Reading a nanobody interface through its substitutions

The target is a GNAT family N-acetyltransferase from Bacillales. The site combines a helical face with a neighbouring β-strand and nearby loops.

Target sequence: MKNDETYILAIFDKNNQHIGMIDLVTIRRGIFQWGECGYFIHNQFWRNGYAYEALRKTLYIADKELEFHRLESHVNLDNDPSIKLLQKSGFEYECTRKNFIYEFEQWTDNHIYYINFDDNNNQQN

Starting nanobody (VHH): QVQLVESGGGLVQAGGSLRLSCAASGSIGSINFMGWYRQAPGKERELVAAISSRGRTDYADSVKGRFTISRDNAKNTVYLQMNSLKPEDTAVYYCNFWRLSPEGQIYLGQDYWGKGTPVTVSS

Predicted starting complex, target first:
Amino acid sequence: MKNDETYILAIFDKNNQHIGMIDLVTIRRGIFQWGECGYFIHNQFWRNGYAYEALRKTLYIADKELEFHRLESHVNLDNDPSIKLLQKSGFEYECTRKNFIYEFEQWTDNHIYYINFDDNNNQQN
Amino acid sequence: QVQLVESGGGLVQAGGSLRLSCAASGSIGSINFMGWYRQAPGKERELVAAISSRGRTDYADSVKGRFTISRDNAKNTVYLQMNSLKPEDTAVYYCNFWRLSPEGQIYLGQDYWGKGTPVTVSS
């Protein structure tokens, strides 16, 4: 984590298998203190709680070390695994943006999920 | 290869105070998190307080205003000052440590835990 433009966190299990990665991008400092959280978890690891533990630790780093106020995650409307992960991790749905991101050879709609860090956000859950 | 040494538990009357300490040694790393969890008999282990290497804190709602976590980075030691203790604070208190590697890697399932220090608050 070198220059506050992008943070890429590689995720490994206790046997040093590469589980996936989580990134913090689209960083805006100053009066905003915002970032965007994205992730890729290899399919075989989704059911083992690895994504949840990794995202929760990434949120602690973002809040307590990097001092973000807000993170967003942008997910396709049919990405139920990611939606469930974000909700379990404390993200809240905010809105749906139309034709927001180019992927799958077209402009796609995306749900915007967010988390704002404050003194009431205890990460016990 | 991190070792945690806890101290400071014991028996205290309600309204009293205790101070827990946890010293970490070994491969500490520059970005790390230390804290305290507790477990009462028949209950799940729960977060009490945590503090980052930069000194940012997090508290369970049940202890806000009564407990204060702090750390001494020169000694790699975290302290939990527990004031206005209540019988429901009775539990075994466990020190917790985890870190981000210098390469920006998170290793799941590799938190370090102390042996636990009992705290009993009598009414």

Numbering runs sequentially along each chain, without an antibody scheme. Every structure and effect here comes from computer prediction, and none is measured. Each trial alters the parent sequence, meaning the best design so far.

1. The binder's Thr57 hydrogen-bonds through its backbone to target Lys64, while its Trp98 rests on target Lys57, Tyr60 and Ile61. Would a T57W, W98Q variant be preferred over the parent sequence? No, the parent is predicted to bind far better. The variant finds no reliable placement. Losing a broad aromatic surface against the helix could explain this, though the new bulk at 57 may also contribute.

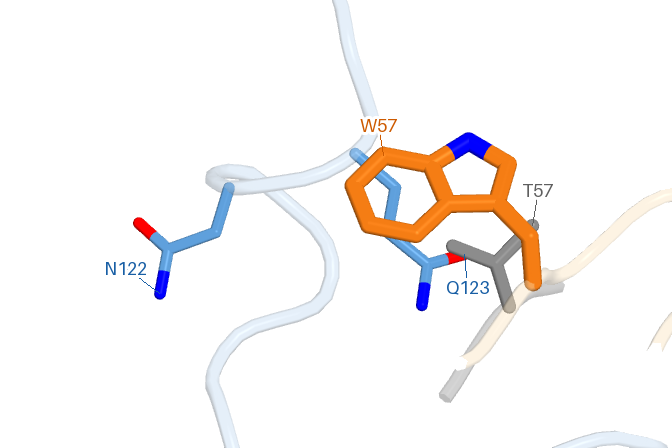
T57W near target Asn122 and Gln123, with the old side chain gray, the new one orange and target residues blue. Here and below, any dashes link polar atoms that lie close in one sampled model; the text goes by what most predictions agree on, which may be fewer bonds.

2. Ile106 in CDR3 pairs its backbone with target Ala10 and Phe12 and touches Leu9, Ile11 and Lys57. Would I106L make a stronger or weaker binder? Stronger, by prediction, so it joins the parent sequence. Leucine gives up Leu9 but keeps the rest, while binder Phe33 gains target Lys64 and binder Asp58 hydrogen-bonds to target Tyr60. Moving the side-chain branch away from the backbone may let the nanobody settle better against the helix.

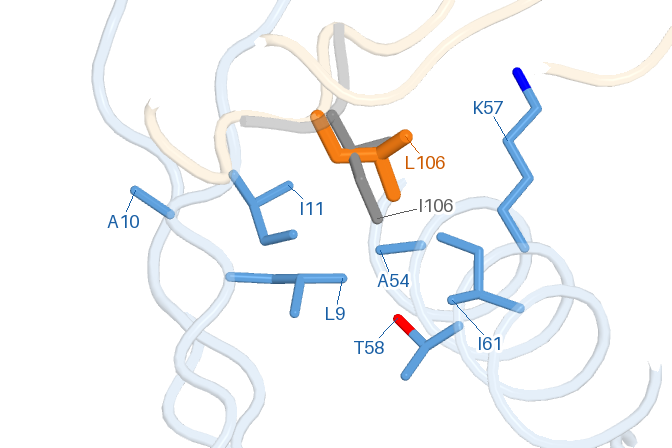
I106L among target Leu9, Ala10, Ile11 and Lys57.

3. Ile31 in CDR1 touches target Glu65, and Leu100 in CDR3 covers target Leu9 and Ile61. What do I31T and L100T do to predicted affinity? They lower it sharply. Thr31 still reaches Glu65, but Thr100 only grazes Ile61, and binder Ser52 no longer leans on Glu65. Threonine is probably too short and polar for the Leu9 patch, although either substitution could be costly.

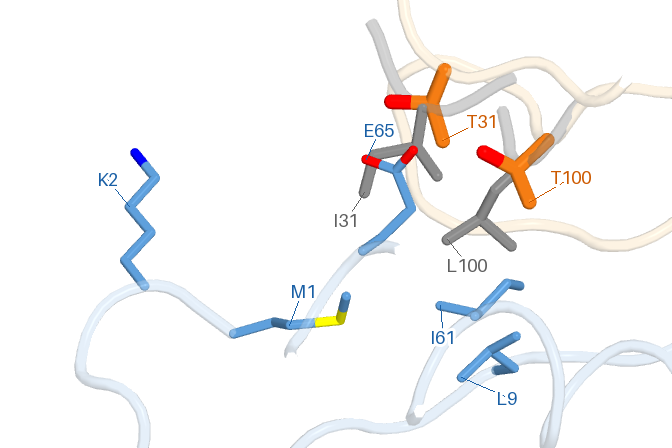
I31T and L100T with target Leu9, Ile61 and Glu65.

4. Ile31 lies against the acidic target Glu65. What does I31K alone do to the modelled strength of the complex? It weakens it greatly. Lysine forms no lasting target contact, and binder Phe33 loses target Lys64. An opposite charge nearby does not guarantee a salt bridge, and this position seems to suit a compact hydrophobic group.

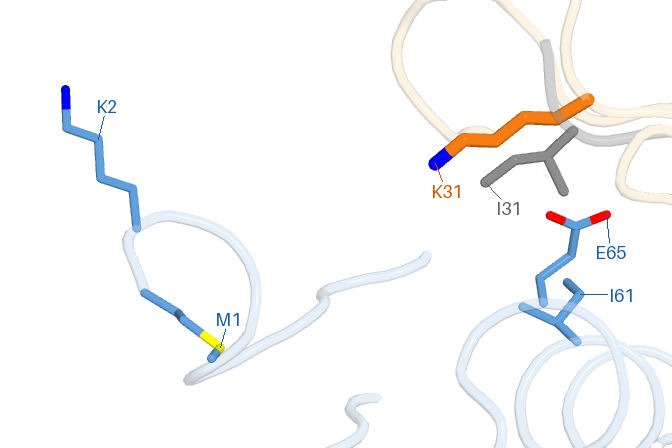
I31K near target Ile61 and Glu65.

5. Phe33 in CDR1 spans target Tyr60, Ile61, Lys64 and Glu65. Arg54 in CDR2 hydrogen-bonds to Glu65 and forms a salt bridge with Glu67. How does F33D with R54P compare with the parent sequence? It is predicted to fall far short. No convincing complex emerges. Aspartate would put charge on a largely hydrophobic patch, while proline lacks both arginine's charge and its backbone NH.

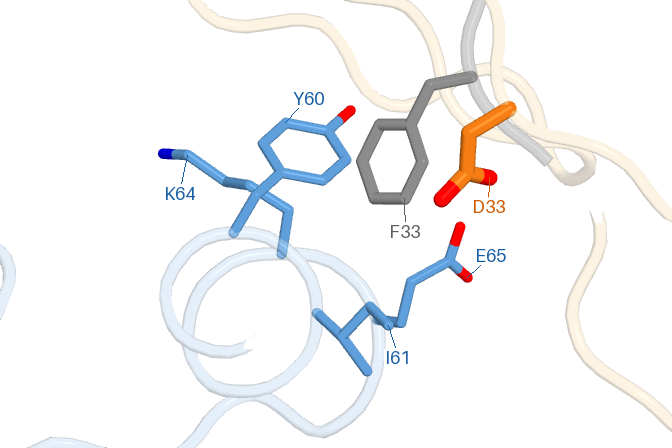
F33D facing target Tyr60, Ile61, Lys64 and Glu65.

6. Phe33 covers the target helix, and Tyr107 in CDR3 lies against target Phe12. Would F33K with Y107W be preferred? No, the parent's predicted binding is much better. The variant's position is uncertain. Lysine may replace the ring poorly, especially beside target Lys64, but tryptophan's effect cannot be separated out.

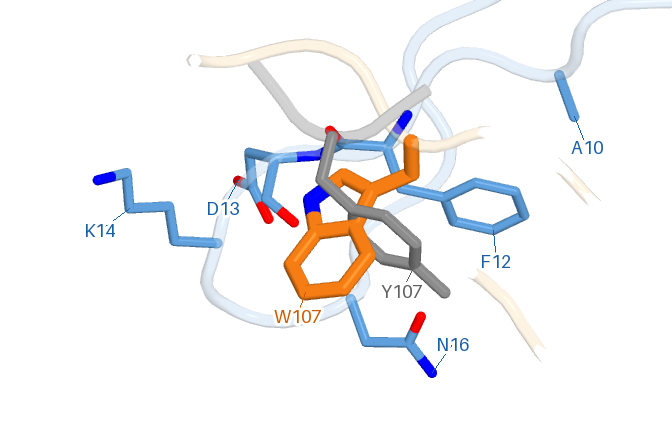
Y107W near target Phe12, Asp13 and Asn16.

7. Ser53 in CDR2 hydrogen-bonds to target Glu65, and Leu106 sits against target Ile11 and Lys57. Would S53A with L106Y give a stronger or weaker binder? Much weaker, in the prediction. It does not dock convincingly. Alanine removes a bonding hydroxyl, and tyrosine may overfill a space that accommodates isoleucine or leucine.

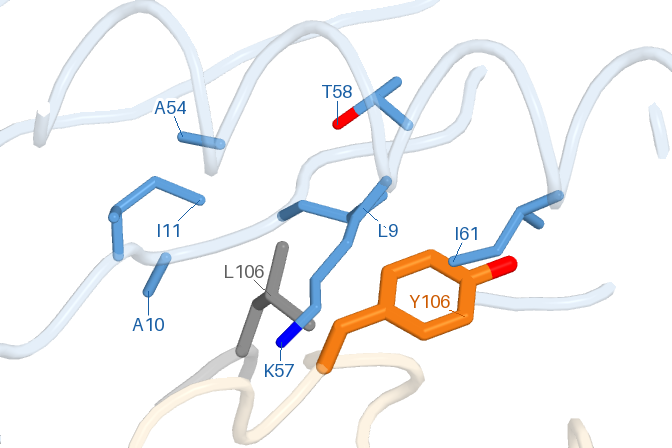
L106Y laid onto the parent's pose, among target Leu9, Ile11, Lys57 and Ile61.

8. Phe33 contacts the helix around target Tyr60, and Arg54 pairs with target Glu67. What do F33L and R54Y do to expected affinity? They reduce it greatly. No dependable binding arrangement appears. Leucine stays hydrophobic but offers no flat ring, and tyrosine cannot make the salt bridge; either loss might matter.

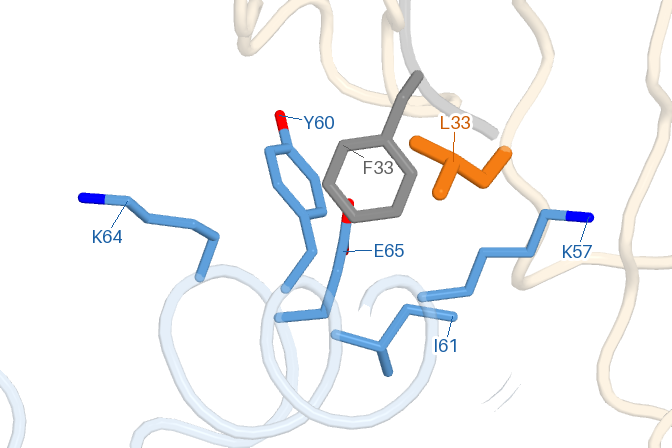
F33L facing target Tyr60, Ile61, Lys64 and Glu65.

9. Tyr107 touches target Phe12, while Asp111 in CDR3 forms a salt bridge with target Lys57 close to the like-charged Glu53. What do Y107S and D111G do to the complex? They are predicted to weaken it severely. Its geometry is left unresolved. Relief from repulsion by Glu53 apparently cannot repay the combined loss of ring and salt bridge.

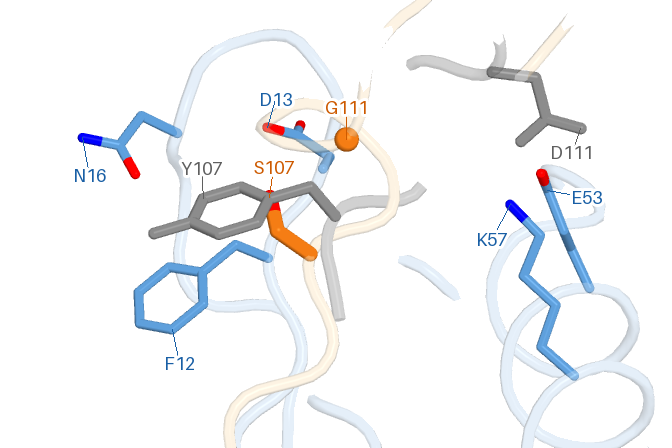
Y107S and D111G with target Phe12, Glu53 and Lys57.

10. Ser30 in CDR1 has no regular target contact, whereas Asp111 pairs with target Lys57. How does S30P with D111Y compare with the parent sequence? Its predicted binding is far poorer. The nanobody cannot be placed reliably. Removing the salt bridge is again a plausible cause, though proline could also distort CDR1.

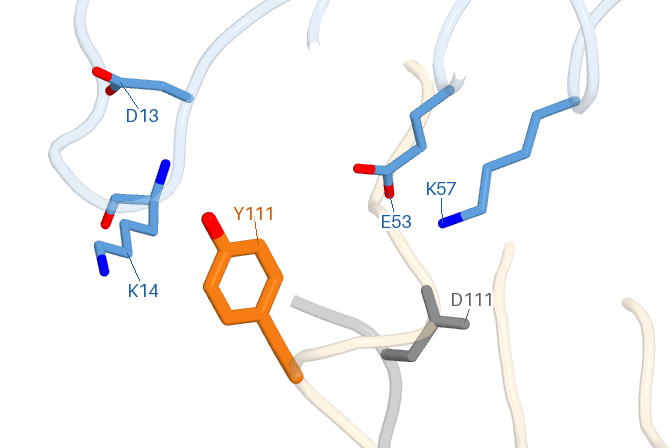
D111Y laid onto the parent's pose, near target Glu53 and Lys57.

11. Ser52 in CDR2 nestles against target Glu65 and hydrogen-bonds to it. Would S52I be preferred? No, the parent is expected to bind far better. This substitution alone leaves no trustworthy docking. Isoleucine lacks the hydroxyl and probably crowds the close approach to the helix end.

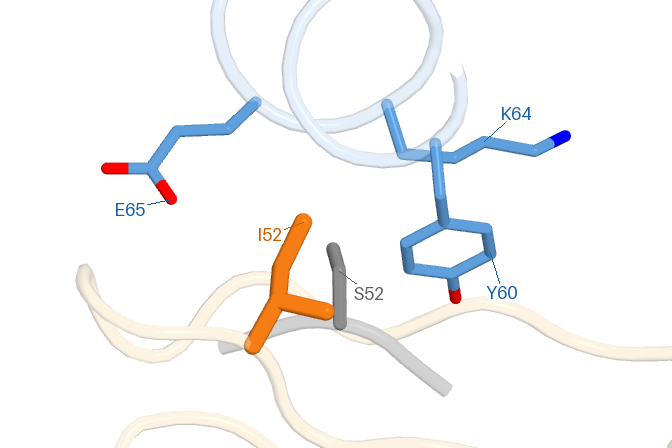
S52I beside target Tyr60, Lys64 and Glu65.

12. Arg56 in CDR2 runs along target Lys64 and forms a salt bridge with Glu67. Would R56W make a stronger or weaker binder? Far weaker, as computed. Tryptophan keeps Lys64, hydrogen-bonds to Glu67 and spreads over the target's tail from Asn120 to Gln124, while binder Asp58 loses its packing against target Tyr60. Contact with a polar, probably flexible tail seems a poor trade for the charge pair.

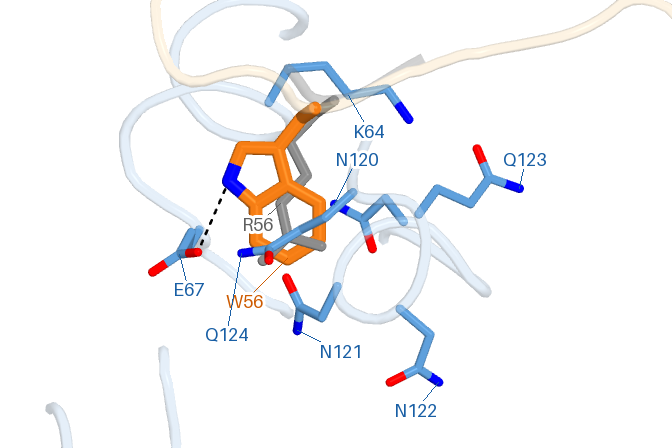
R56W with target Lys64, Glu67 and Asn120 through Gln124.

13. Gly104 in CDR3 makes a backbone hydrogen bond with target Ala10. What does G104D do to predicted affinity? It lowers it steeply. No well-defined complex results. Glycine may allow a backbone shape or tight approach that this strand pairing needs.

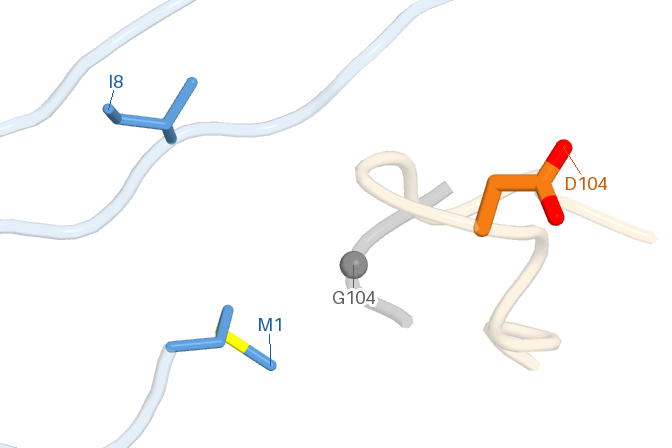
G104D laid onto the parent's pose, near target Met1 and Ile8.

14. Ser53 bonds to target Glu65. Leu108 in CDR3 contacts target Ile11, Tyr50, Glu53 and Ala54, and its backbone pairs with Phe12 and Lys14. What do S53D and L108V do to the modelled complex? They weaken it greatly. The binding mode becomes uncertain. Aspartate could repel Glu65, and the shorter valine could underfill the space between strand and helix.

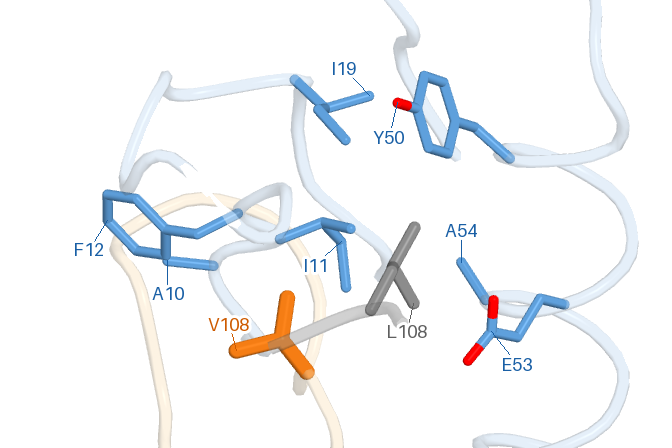
L108V laid onto the parent's pose, among target Ile11, Tyr50, Glu53 and Ala54.

15. Ser30 makes no persistent target contact, and Trp98 in CDR3 covers target Lys57, Tyr60 and Ile61. How does S30G with W98Y compare with the parent sequence? It is predicted to perform far worse. No clear placement is found. Tyrosine, like glutamine earlier, may cover too little of the helix, but glycine might also loosen CDR1.

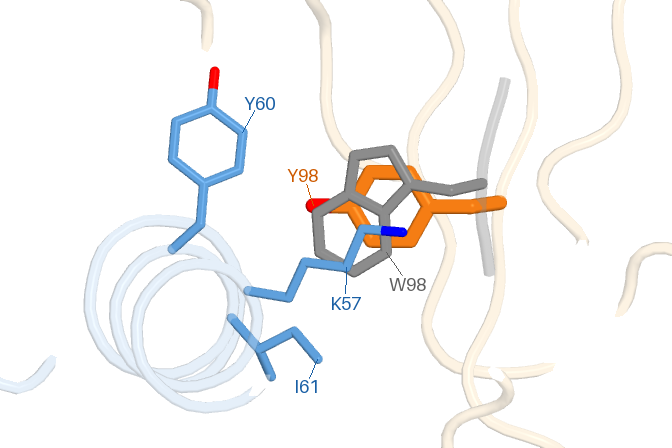
W98Y against target Lys57, Tyr60 and Ile61.

16. Gly109 in CDR3 hydrogen-bonds through its backbone to target Glu53. Would G109Y be preferred? No, the parent is predicted to bind better, by a clear but not drastic margin. Tyrosine touches target Asp13, Lys14 and Tyr50, but the Glu53 bond disappears and binder Phe33 loses target Lys64. Although binder Asp111 escapes Glu53's like charge, the ring probably nudges the loop out of its better fit.

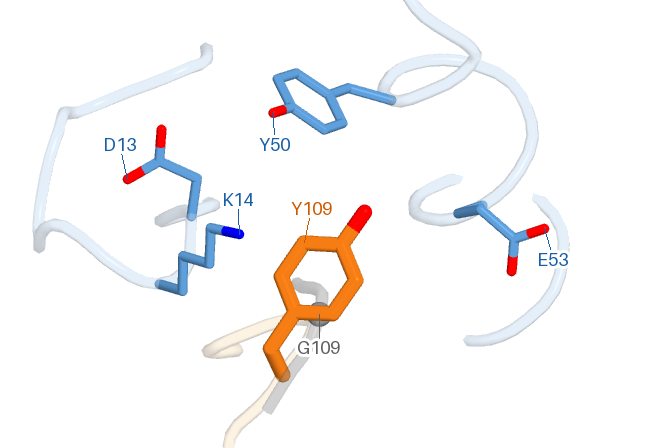
G109Y near target Asp13, Lys14, Tyr50 and Glu53.

17. Tyr59 in CDR2 has no sustained target contact, and Gln105 in CDR3 touches target Phe12. Would Y59H with Q105E give a stronger or weaker binder? Stronger, by prediction, and both are kept. His59 likewise makes no steady contact, and Glu105 retains Phe12. Elsewhere, binder Ala50 meets target Tyr60, while binder Tyr107 touches target Asn16 and Gln110 hydrogen-bonds to it. The benefit may be indirect; the contacts do not show which substitution causes it.

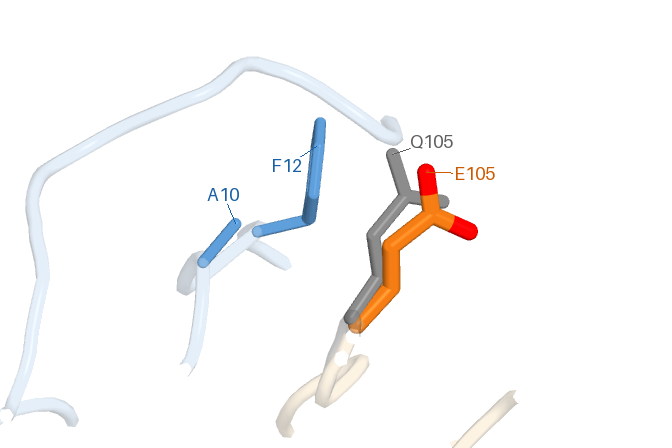
Q105E beside target Ala10 and Phe12.

The best design carries Y59H, Q105E and I106L. It is predicted to bind far better than the starting nanobody, and its interface is modelled with confidence.

Final sequence: QVQLVESGGGLVQAGGSLRLSCAASGSIGSINFMGWYRQAPGKERELVAAISSRGRTDHADSVKGRFTISRDNAKNTVYLQMNSLKPEDTAVYYCNFWRLSPEGELYLGQDYWGKGTPVTVSS

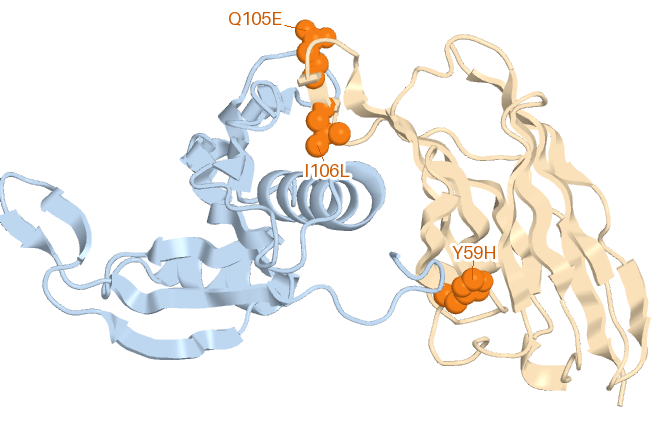
The final complex, with the target pale blue, the binder pale orange and side chains that differ from the start as orange spheres.

Against this target, the predictions favor a CDR3 whose backbone pairs with target Ala10, Phe12 and Lys14, with glycine at binder positions 104 and 109 and leucine at 106. They also favor hydrophobic cover of the helix and strand by binder Phe33, Trp98, Leu100, Tyr107 and Leu108, although these are tested only in paired substitutions.

Around target Glu65 and Glu67, the predictions favor hydrophobic Ile31, small hydrogen-bonding Ser52 and positive Arg56 on the binder. Ser53, Arg54 and the Asp111 salt bridge to target Lys57 look worth keeping, again on paired evidence. His59 with Glu105 is favored as a combination. The changes to avoid are adding bulk at those glycines or Ser52, putting charge in place of hydrophobic contacts, and trading a salt bridge for contact with the target's tail.